Biochemist: What are we starting from? The target is an HTH gntR-type domain-containing protein from Enterocloster clostridioformis, possibly a single domain of it: MKSIAKQRIDSIVYERLLENIKKGVWKSGDKLPSEPELSKQLSVSRASVRSALNKLKVIGLIEVRKGFLCVGRRGAF

The starting binder is an antibody Fv: VH: EVQLVESGAEVKKPGSSVKVSCKASGGSFSNYAVTWVRQAPGQGLEWVGGFVPKFDIENYAQKFQGRVTITADESTSTAYMELTSLTSEDTAVYYCARGLNLDWTSFDPWGQGTLVTVSS VL: DIQLTQSPSSLSASVGDRVTITCQASQDLGEFLNWYQQKPGKAPNLLIYDSSTLHTGVPSRFRGSGSGTDFTFTISSLQPEDIATYYCQQGDDSLYTFGQGTRLEIK

Computed backbone of the complex, before any changes:
């Protein structure tokens, strides 16, 4: 169970990742930076990045391919 | 390197409040979480709570909820923790620490600690 | 709240010994467990974060491993300056709690 504060941080990270997909920084089929790379770029913990990535996986905007994360078919807004 | 310098020791009576400060020298809290961890004499480390200035997010351990407030003044690079309704069980060294990033998952650097003694 | 239980609570070892400390979590943390060293009279220092990542400037004799609920901290060859209390700390969820600590002494 996550605290309300943790949920807010995870949502902020989620929205930043979602914005990159919406703006086309990452297009359908593009490889995303790794979890550690995203943690560094966003100045948040790997735990927060993993939580945000899992939310994107659940709704189908990203998917796992051959050991890396990429923008899925739904990433074309 | 960034150093965290905390305010001096405090002696307080039960029922009163204490406000301790933590100044970042050579840096700031702008892109970091700030936290307080306390240590009663001869005891282990206990997380009190934290604050993320960039997101205006507060987080406190349940046992302190309602009587602790952590804030930051970015113009002076100083964070504050205020703890109210003190009892003798609050006697401890209070460490401030900076998160490695914008959350409270890991902590570096740490301040030198502020001893707060609560006695009648 | 996530409970972290360290084992042993204290130990004595000789310089050059391999030292092992464990931390058991009451729930799955993934890799998100950290290790701190606190020397007498000093603030804690971060040694290892995310189970196995050595923090900048920390000697390579310190190592961490594990995931889920079972985590291990190892000093490969104990040095005199390693006399300290060691704490695990979970960084996965909202309750950023510490283990009770393991006091390490040199024989």

Structural biologist: Every structure and outcome here is a computed prediction, with no experimental measurement behind it. H: and L: mark the heavy and light chains, each numbered sequentially, and target residues have no prefix.

CDR-H3 sits at the centre, with H:N101 against the target's S43 and V44. H:L102 makes a backbone hydrogen bond with S43, and H:D103 hydrogen-bonds to S45 and S48. On one side, H:F55, H:I57, H:N59 and H:W104 cover a helical patch of A5, R8, I9 and I12. On the other, L:F32 lies against R46, A47 and R50, while L:E31 forms salt bridges with both arginines and L:D50 with R46.

Biochemist: What happens with L:G30E and L:S52D?

Structural biologist: Predicted binding is stronger, so this mutant becomes the current lead. The CDR-L1 glycine had no lasting contact, whereas glutamate forms a salt bridge with R50. Position L:52 makes no steady contact before or after. The new bridge is the likelier cause, though the mutations arrive together.

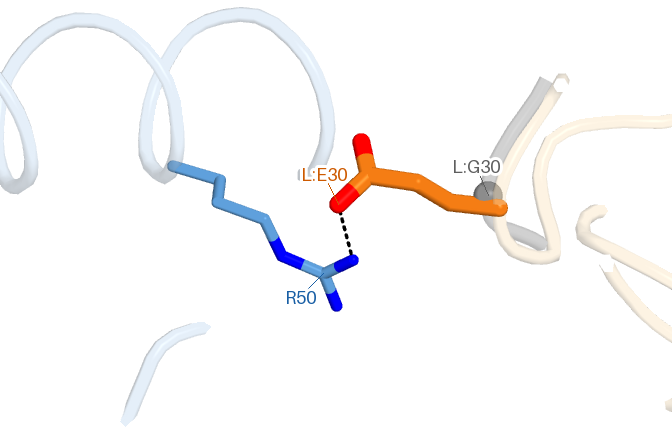
L:G30E beside R50, with the old side chain in gray, the new one in orange and target residues in blue. Throughout, dashed lines are the polar contacts of just the one model drawn; some don't hold up in repeat predictions, and the text doesn't count them.

Biochemist: And H:I57L with L:D93E and L:S94I?

Structural biologist: That ranks lower than the current lead. H:L57 trades A5 and R8 for Q7, I9 and I12. In CDR-L3, L:I94 leaves K2 and S3 for R8, and L:E93 gains a salt bridge with R8 but approaches the negative D10. The rearrangement probably costs more than the bridge returns.

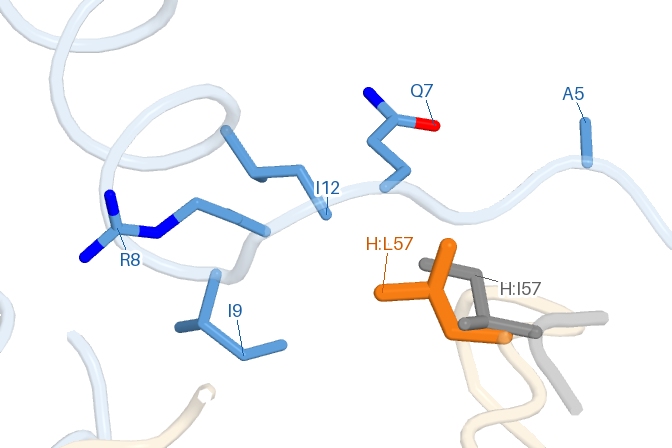
H:I57L with the target's A5, Q7, R8, I9 and I12.

Biochemist: What about H:F55M and H:I57T in CDR-H2?

Structural biologist: This mutant falls far behind in the prediction, and cannot be placed reliably on the target. The phenylalanine rested on I12 and the isoleucine on A5 and R8. A flexible methionine and a small, polar threonine may cover that largely nonpolar patch poorly.

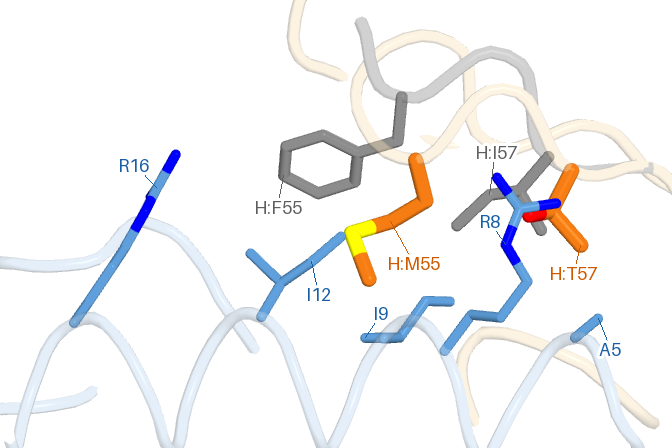
H:F55M and H:I57T laid onto the earlier pose, near A5, R8, I9, I12 and R16.

Biochemist: How do H:N31R and H:Y32H fare in CDR-H1?

Structural biologist: The modelled interface improves, and both join the current lead. Neither original residue held a contact. The long arginine now reaches S43 with a hydrogen bond, plausibly the useful change, while the histidine has no steady partner on the target.

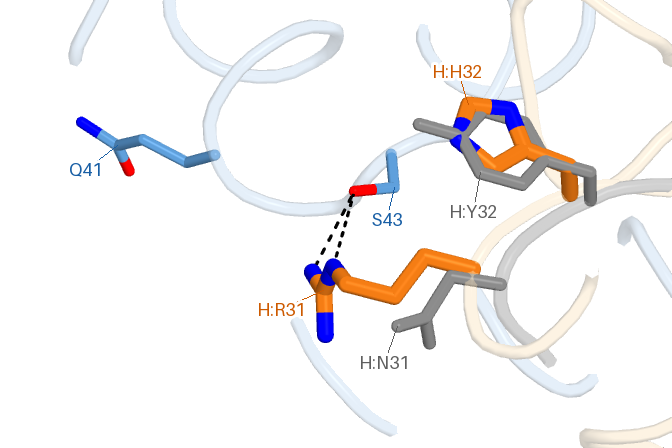
H:N31R and H:Y32H with the target's Q41 and S43.

Biochemist: Suppose we take H:T105D and L:D92L.

Structural biologist: The ranking is about level, so the current lead stays. Aspartate lies against S45 as threonine did, and L:92 still only grazes K6 and A47. Neighbouring residues add contacts with S3, V44 and S45, to no evident benefit.

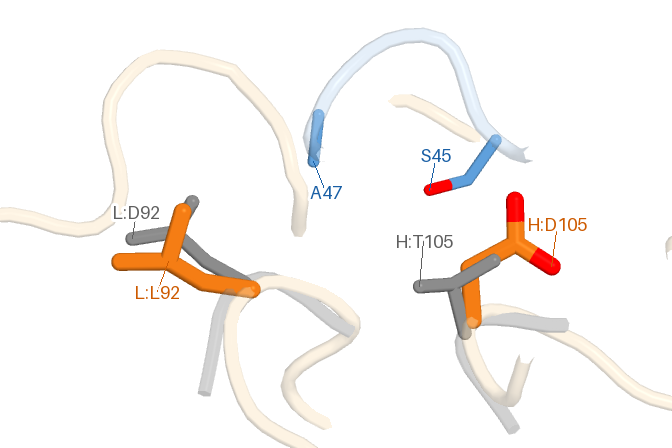
L:D92L and H:T105D with the target's S45 and A47.

Biochemist: What do H:L102P and L:D93K do?

Structural biologist: The mutant is expected to be a much weaker binder. Proline still touches S43, but the backbone hydrogen bond is gone, as might follow from a residue with a constrained backbone and no amide hydrogen. H:N101 also loses S43, and H:W104 loses A5. L:K93 merely brushes the target's N-terminus, like the aspartate, though its reversed charge near K2 could contribute.

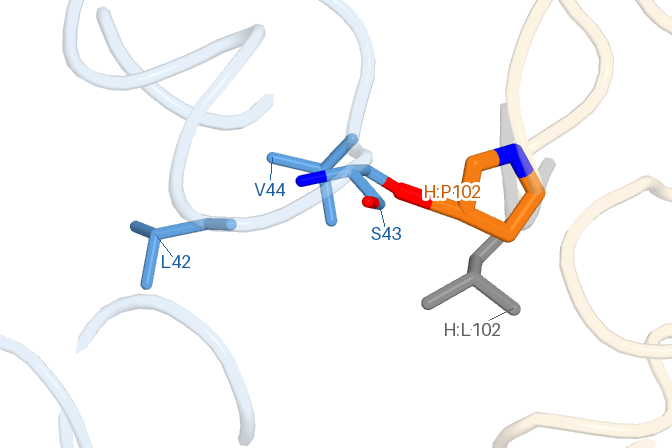
H:L102P with the target's L42, S43 and V44.

Biochemist: And histidine there, H:L102H, with L:D92L?

Structural biologist: It ranks far lower. Histidine keeps the backbone bond and contact with S43, and L:92 remains peripheral. H:R31 loses its bond to S43 and H:K54 approaches the like-charged R16, but these changes hardly explain so large a drop.

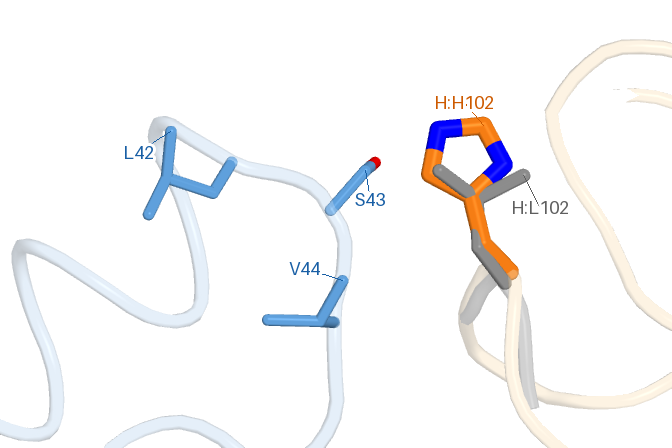
H:L102H with the target's L42, S43 and V44.

Biochemist: How about H:F55N and H:T105N?

Structural biologist: Predicted binding is weaker, although the asparagines keep the old contacts, with I12 and S45 respectively. I suspect a small polar amide is a poor substitute for an aromatic ring against isoleucine, but the pair doesn't isolate that.

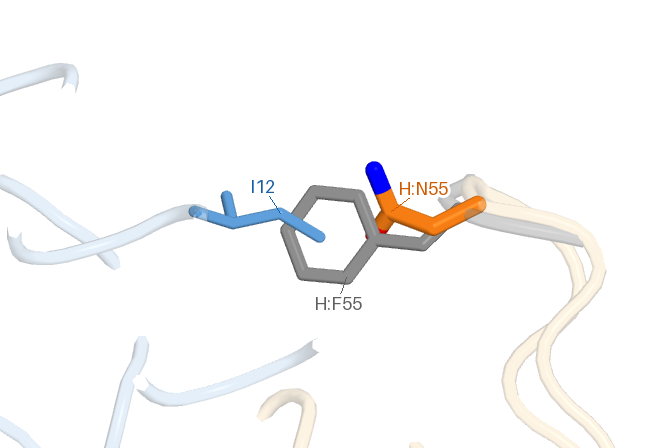
H:F55N beside the target's I12.

Biochemist: What of H:D103L, L:F32D and L:D93L together?

Structural biologist: The modelled interface deteriorates sharply, leaving no trustworthy placement. Leucine's side chain cannot reproduce H:D103's hydrogen bonds to S45, and aspartate lacks the broad ring that L:F32 laid across R46, A47 and R50. Either loss could matter, while L:D93 had only faint contacts to lose.

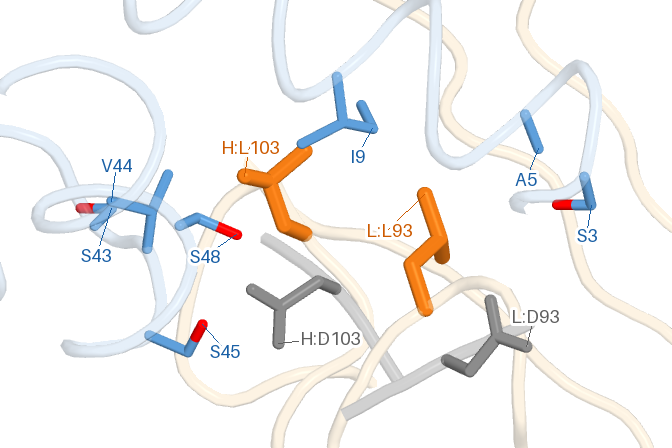
H:D103L and L:D93L with the target's S3, A5, I9, S43, V44, S45 and S48.

Biochemist: Where do H:L102E and L:E30W land?

Structural biologist: Far behind in the prediction, with the binding mode uncertain. Tryptophan cannot keep the salt bridge to R50 and adds considerable bulk, while glutamate puts a negative charge where leucine met S43. I can't apportion the effect between them.

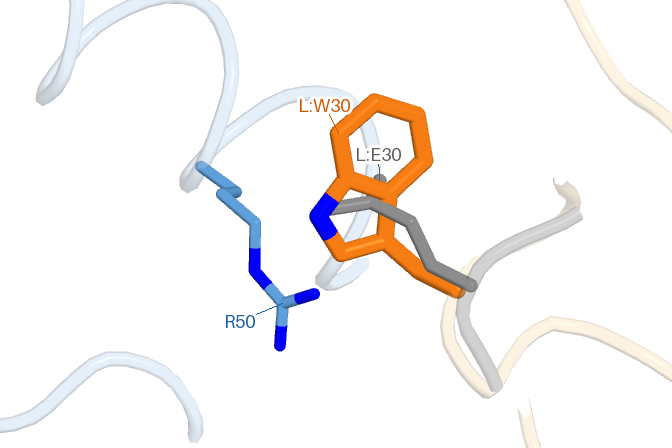
L:E30W laid onto the earlier pose, beside R50.

Biochemist: And leucines at H:F55L and L:E31L?

Structural biologist: Predicted binding is much weaker, and no dependable complex emerges. L:E31 bridged R46 and R50, which probably outweighed its closeness to the negative E35. Leucine removes that attraction, and the other mutation takes the ring away from I12.

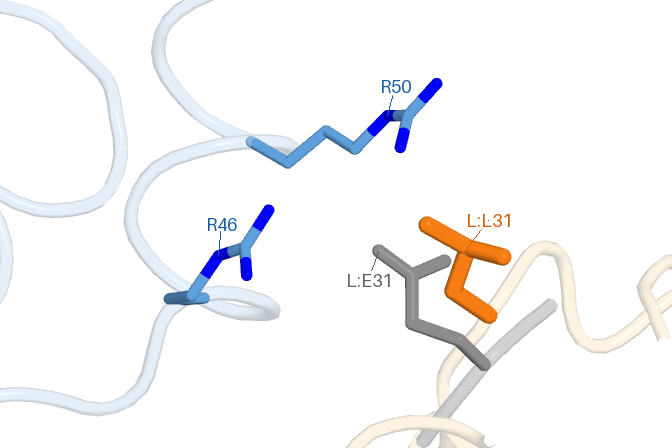
L:E31L with the target's R46 and R50.

Biochemist: What comes of H:N101G, H:T105D and L:Y96P?

Structural biologist: This mutant comes out ahead in the prediction and becomes the current lead. Glycine only skims S43, where asparagine lay against S43 and V44. H:D105 stays on S45, L:96 has no steady contact in either form, and H:I57 gains I9. The contacts don't really explain the gain. Glycine and proline may help the loops settle, but that is conjecture.

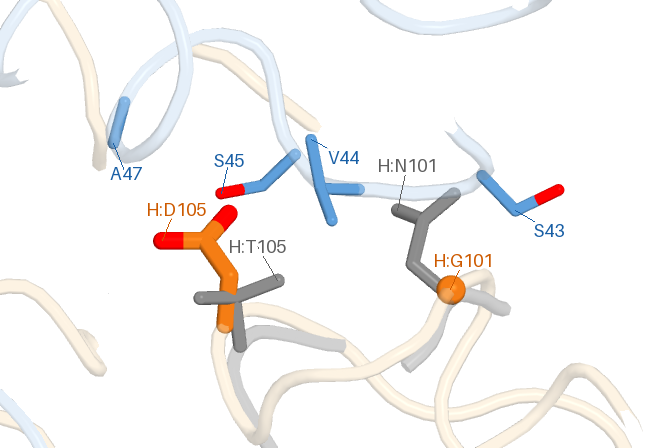
H:N101G and H:T105D with the target's S43, V44, S45 and A47.

Biochemist: On that background, what about H:L102H, H:S106A and L:D92L?

Structural biologist: Predicted binding is essentially unchanged, so they aren't kept. Histidine preserves the backbone bond to S43 and adds V44, while H:D103 loses I9 and S48, and H:W104 loses A5. H:106 makes no steady contact and L:92 stays marginal. H:L102H and L:D92L ranked far lower earlier, so their effect seems to depend on the surrounding residues.

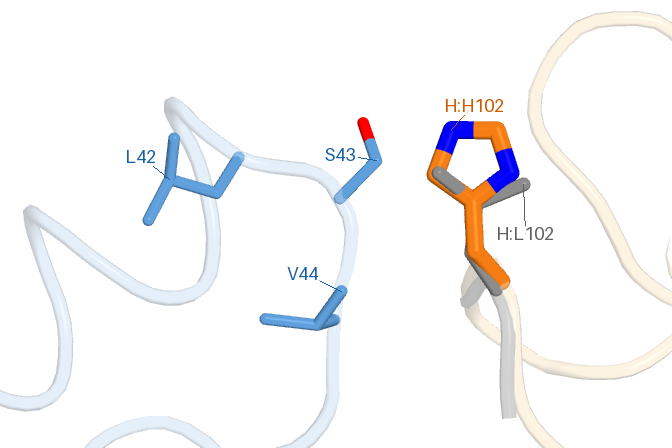
H:L102H with the target's L42, S43 and V44.

Biochemist: How does the combination of H:R31L and L:D50Q do?

Structural biologist: It is expected to be a weaker binder. Leucine gives up the hydrogen bond to S43 and hardly reaches it. In CDR-L2, glutamine still hydrogen-bonds to R46, but without the charge pairing. Both mutations diminish a polar interaction, so both may contribute.

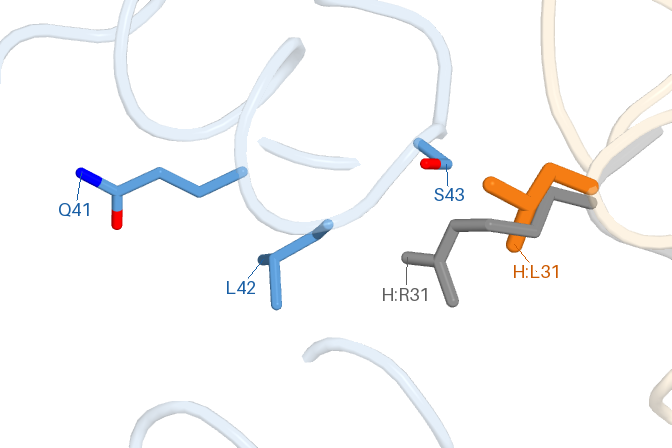
H:R31L with the target's Q41, L42 and S43.

Biochemist: And H:N59D with H:L102K?

Structural biologist: They rank about the same as the current lead, which stands. Aspartate sits on A5 just as asparagine did. Lysine keeps the backbone bond to S43, touches V44 and hydrogen-bonds to the L42 backbone, but H:W104 loses I9. The gains and loss may cancel.

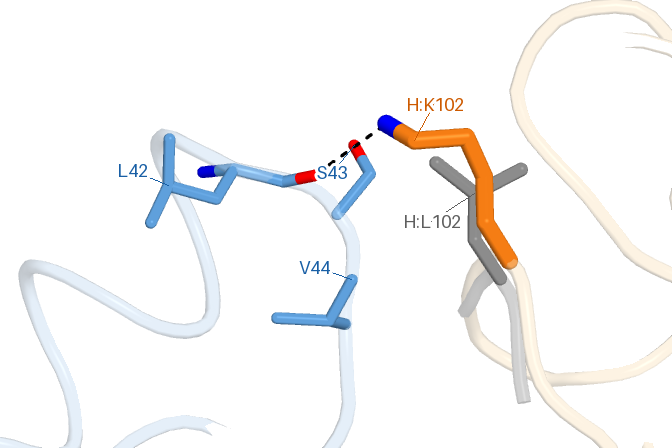
H:L102K with the target's L42, S43 and V44.

Biochemist: What about the bulkier H:E58W and H:G101H?

Structural biologist: The modelled interface neither improves nor deteriorates appreciably, and the current lead remains. Tryptophan, like glutamate, only grazes A5. Histidine lies along S43, V44 and S45, which glycine largely left free, while H:W104 again loses I9. Filling that space brings no apparent net gain.

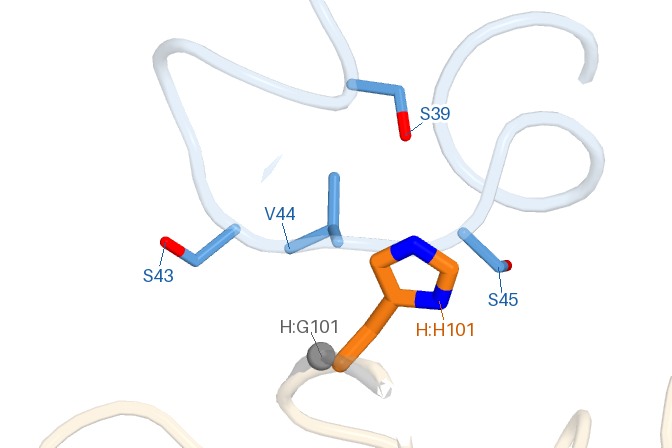
H:G101H with the target's S39, S43, V44 and S45.

Biochemist: How do H:D103N and L:F32I compare?

Structural biologist: They rank far lower. Asparagine, though close to aspartate in shape, keeps only a contact with S45, losing I9 and the hydrogen bonds to S45 and S48. Isoleucine touches A47 but neither arginine, and H:W104 loses I9. This suggests the carboxylate, the ring or both are hard to replace.

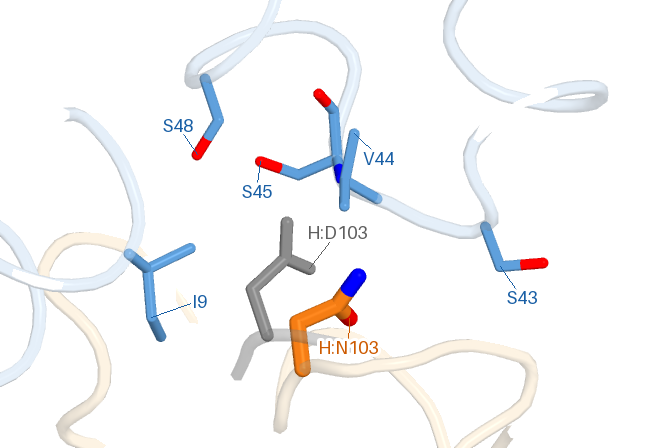
H:D103N with the target's I9, S43, V44, S45 and S48.

Biochemist: And H:F55S with H:G101V?

Structural biologist: That mutant comes out behind in the prediction. Serine loses the ring's contacts with I9 and I12, while valine settles against S43, V44 and S45. The binder shifts, with H:I57 sliding from A5 and R8 to Q7 and I12, and H:N59 leaving A5. Histidine was tolerated at H:101, so I suspect the missing ring, without ruling out valine.

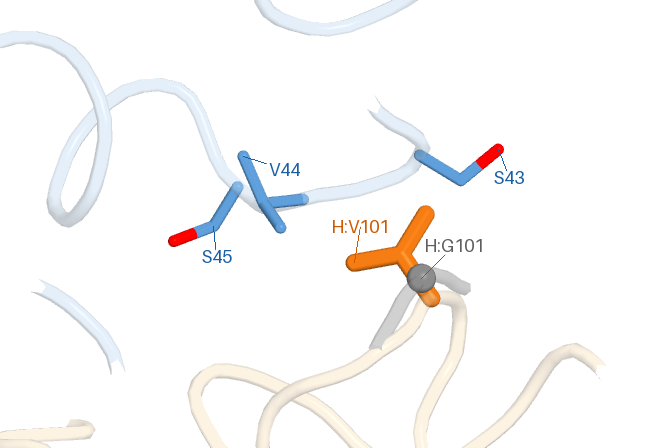
H:G101V with the target's S43, V44 and S45.

Biochemist: Which design is best overall?

Structural biologist: The current lead, which ranks far higher than the start and has a confidently predicted interface. It carries H:N31R, H:Y32H, H:N101G, H:T105D, L:G30E, L:S52D and L:Y96P: VH: EVQLVESGAEVKKPGSSVKVSCKASGGSFSRHAVTWVRQAPGQGLEWVGGFVPKFDIENYAQKFQGRVTITADESTSTAYMELTSLTSEDTAVYYCARGLGLDWDSFDPWGQGTLVTVSS VL: DIQLTQSPSSLSASVGDRVTITCQASQDLEEFLNWYQQKPGKAPNLLIYDSDTLHTGVPSRFRGSGSGTDFTFTISSLQPEDIATYYCQQGDDSLPTFGQGTRLEIK

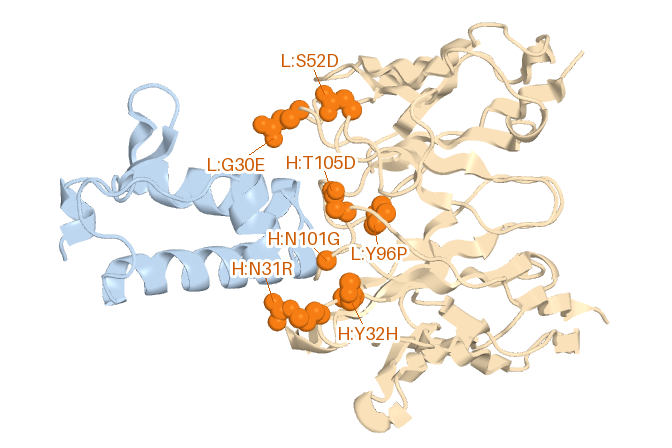
The final complex, with the target pale blue, the binder pale orange and side chains that differ from the start as orange spheres.

Biochemist: So what does this target want from a binder?

Structural biologist: The predictions favor polar contacts along the stretch from S43 to S48: aspartate at H:103 for S45 and S48, arginine at H:31 for S43, and a backbone at H:102 that can bond with S43. For R46 and R50, they favor acidic residues at L:30, L:31 and L:50, with the aromatic L:F32 alongside. The helical patch from A5 to I12 suits large nonpolar side chains, namely H:F55, H:I57 and H:W104. There is more latitude at H:58, H:59, H:101 and H:105.

They disfavor neutralizing the acids that face the arginines, putting proline at H:102, and replacing H:D103, L:F32 or H:F55. Mutations always came in combination, so each preference is an inference, and extra contacts alone are no guarantee of stronger predicted binding.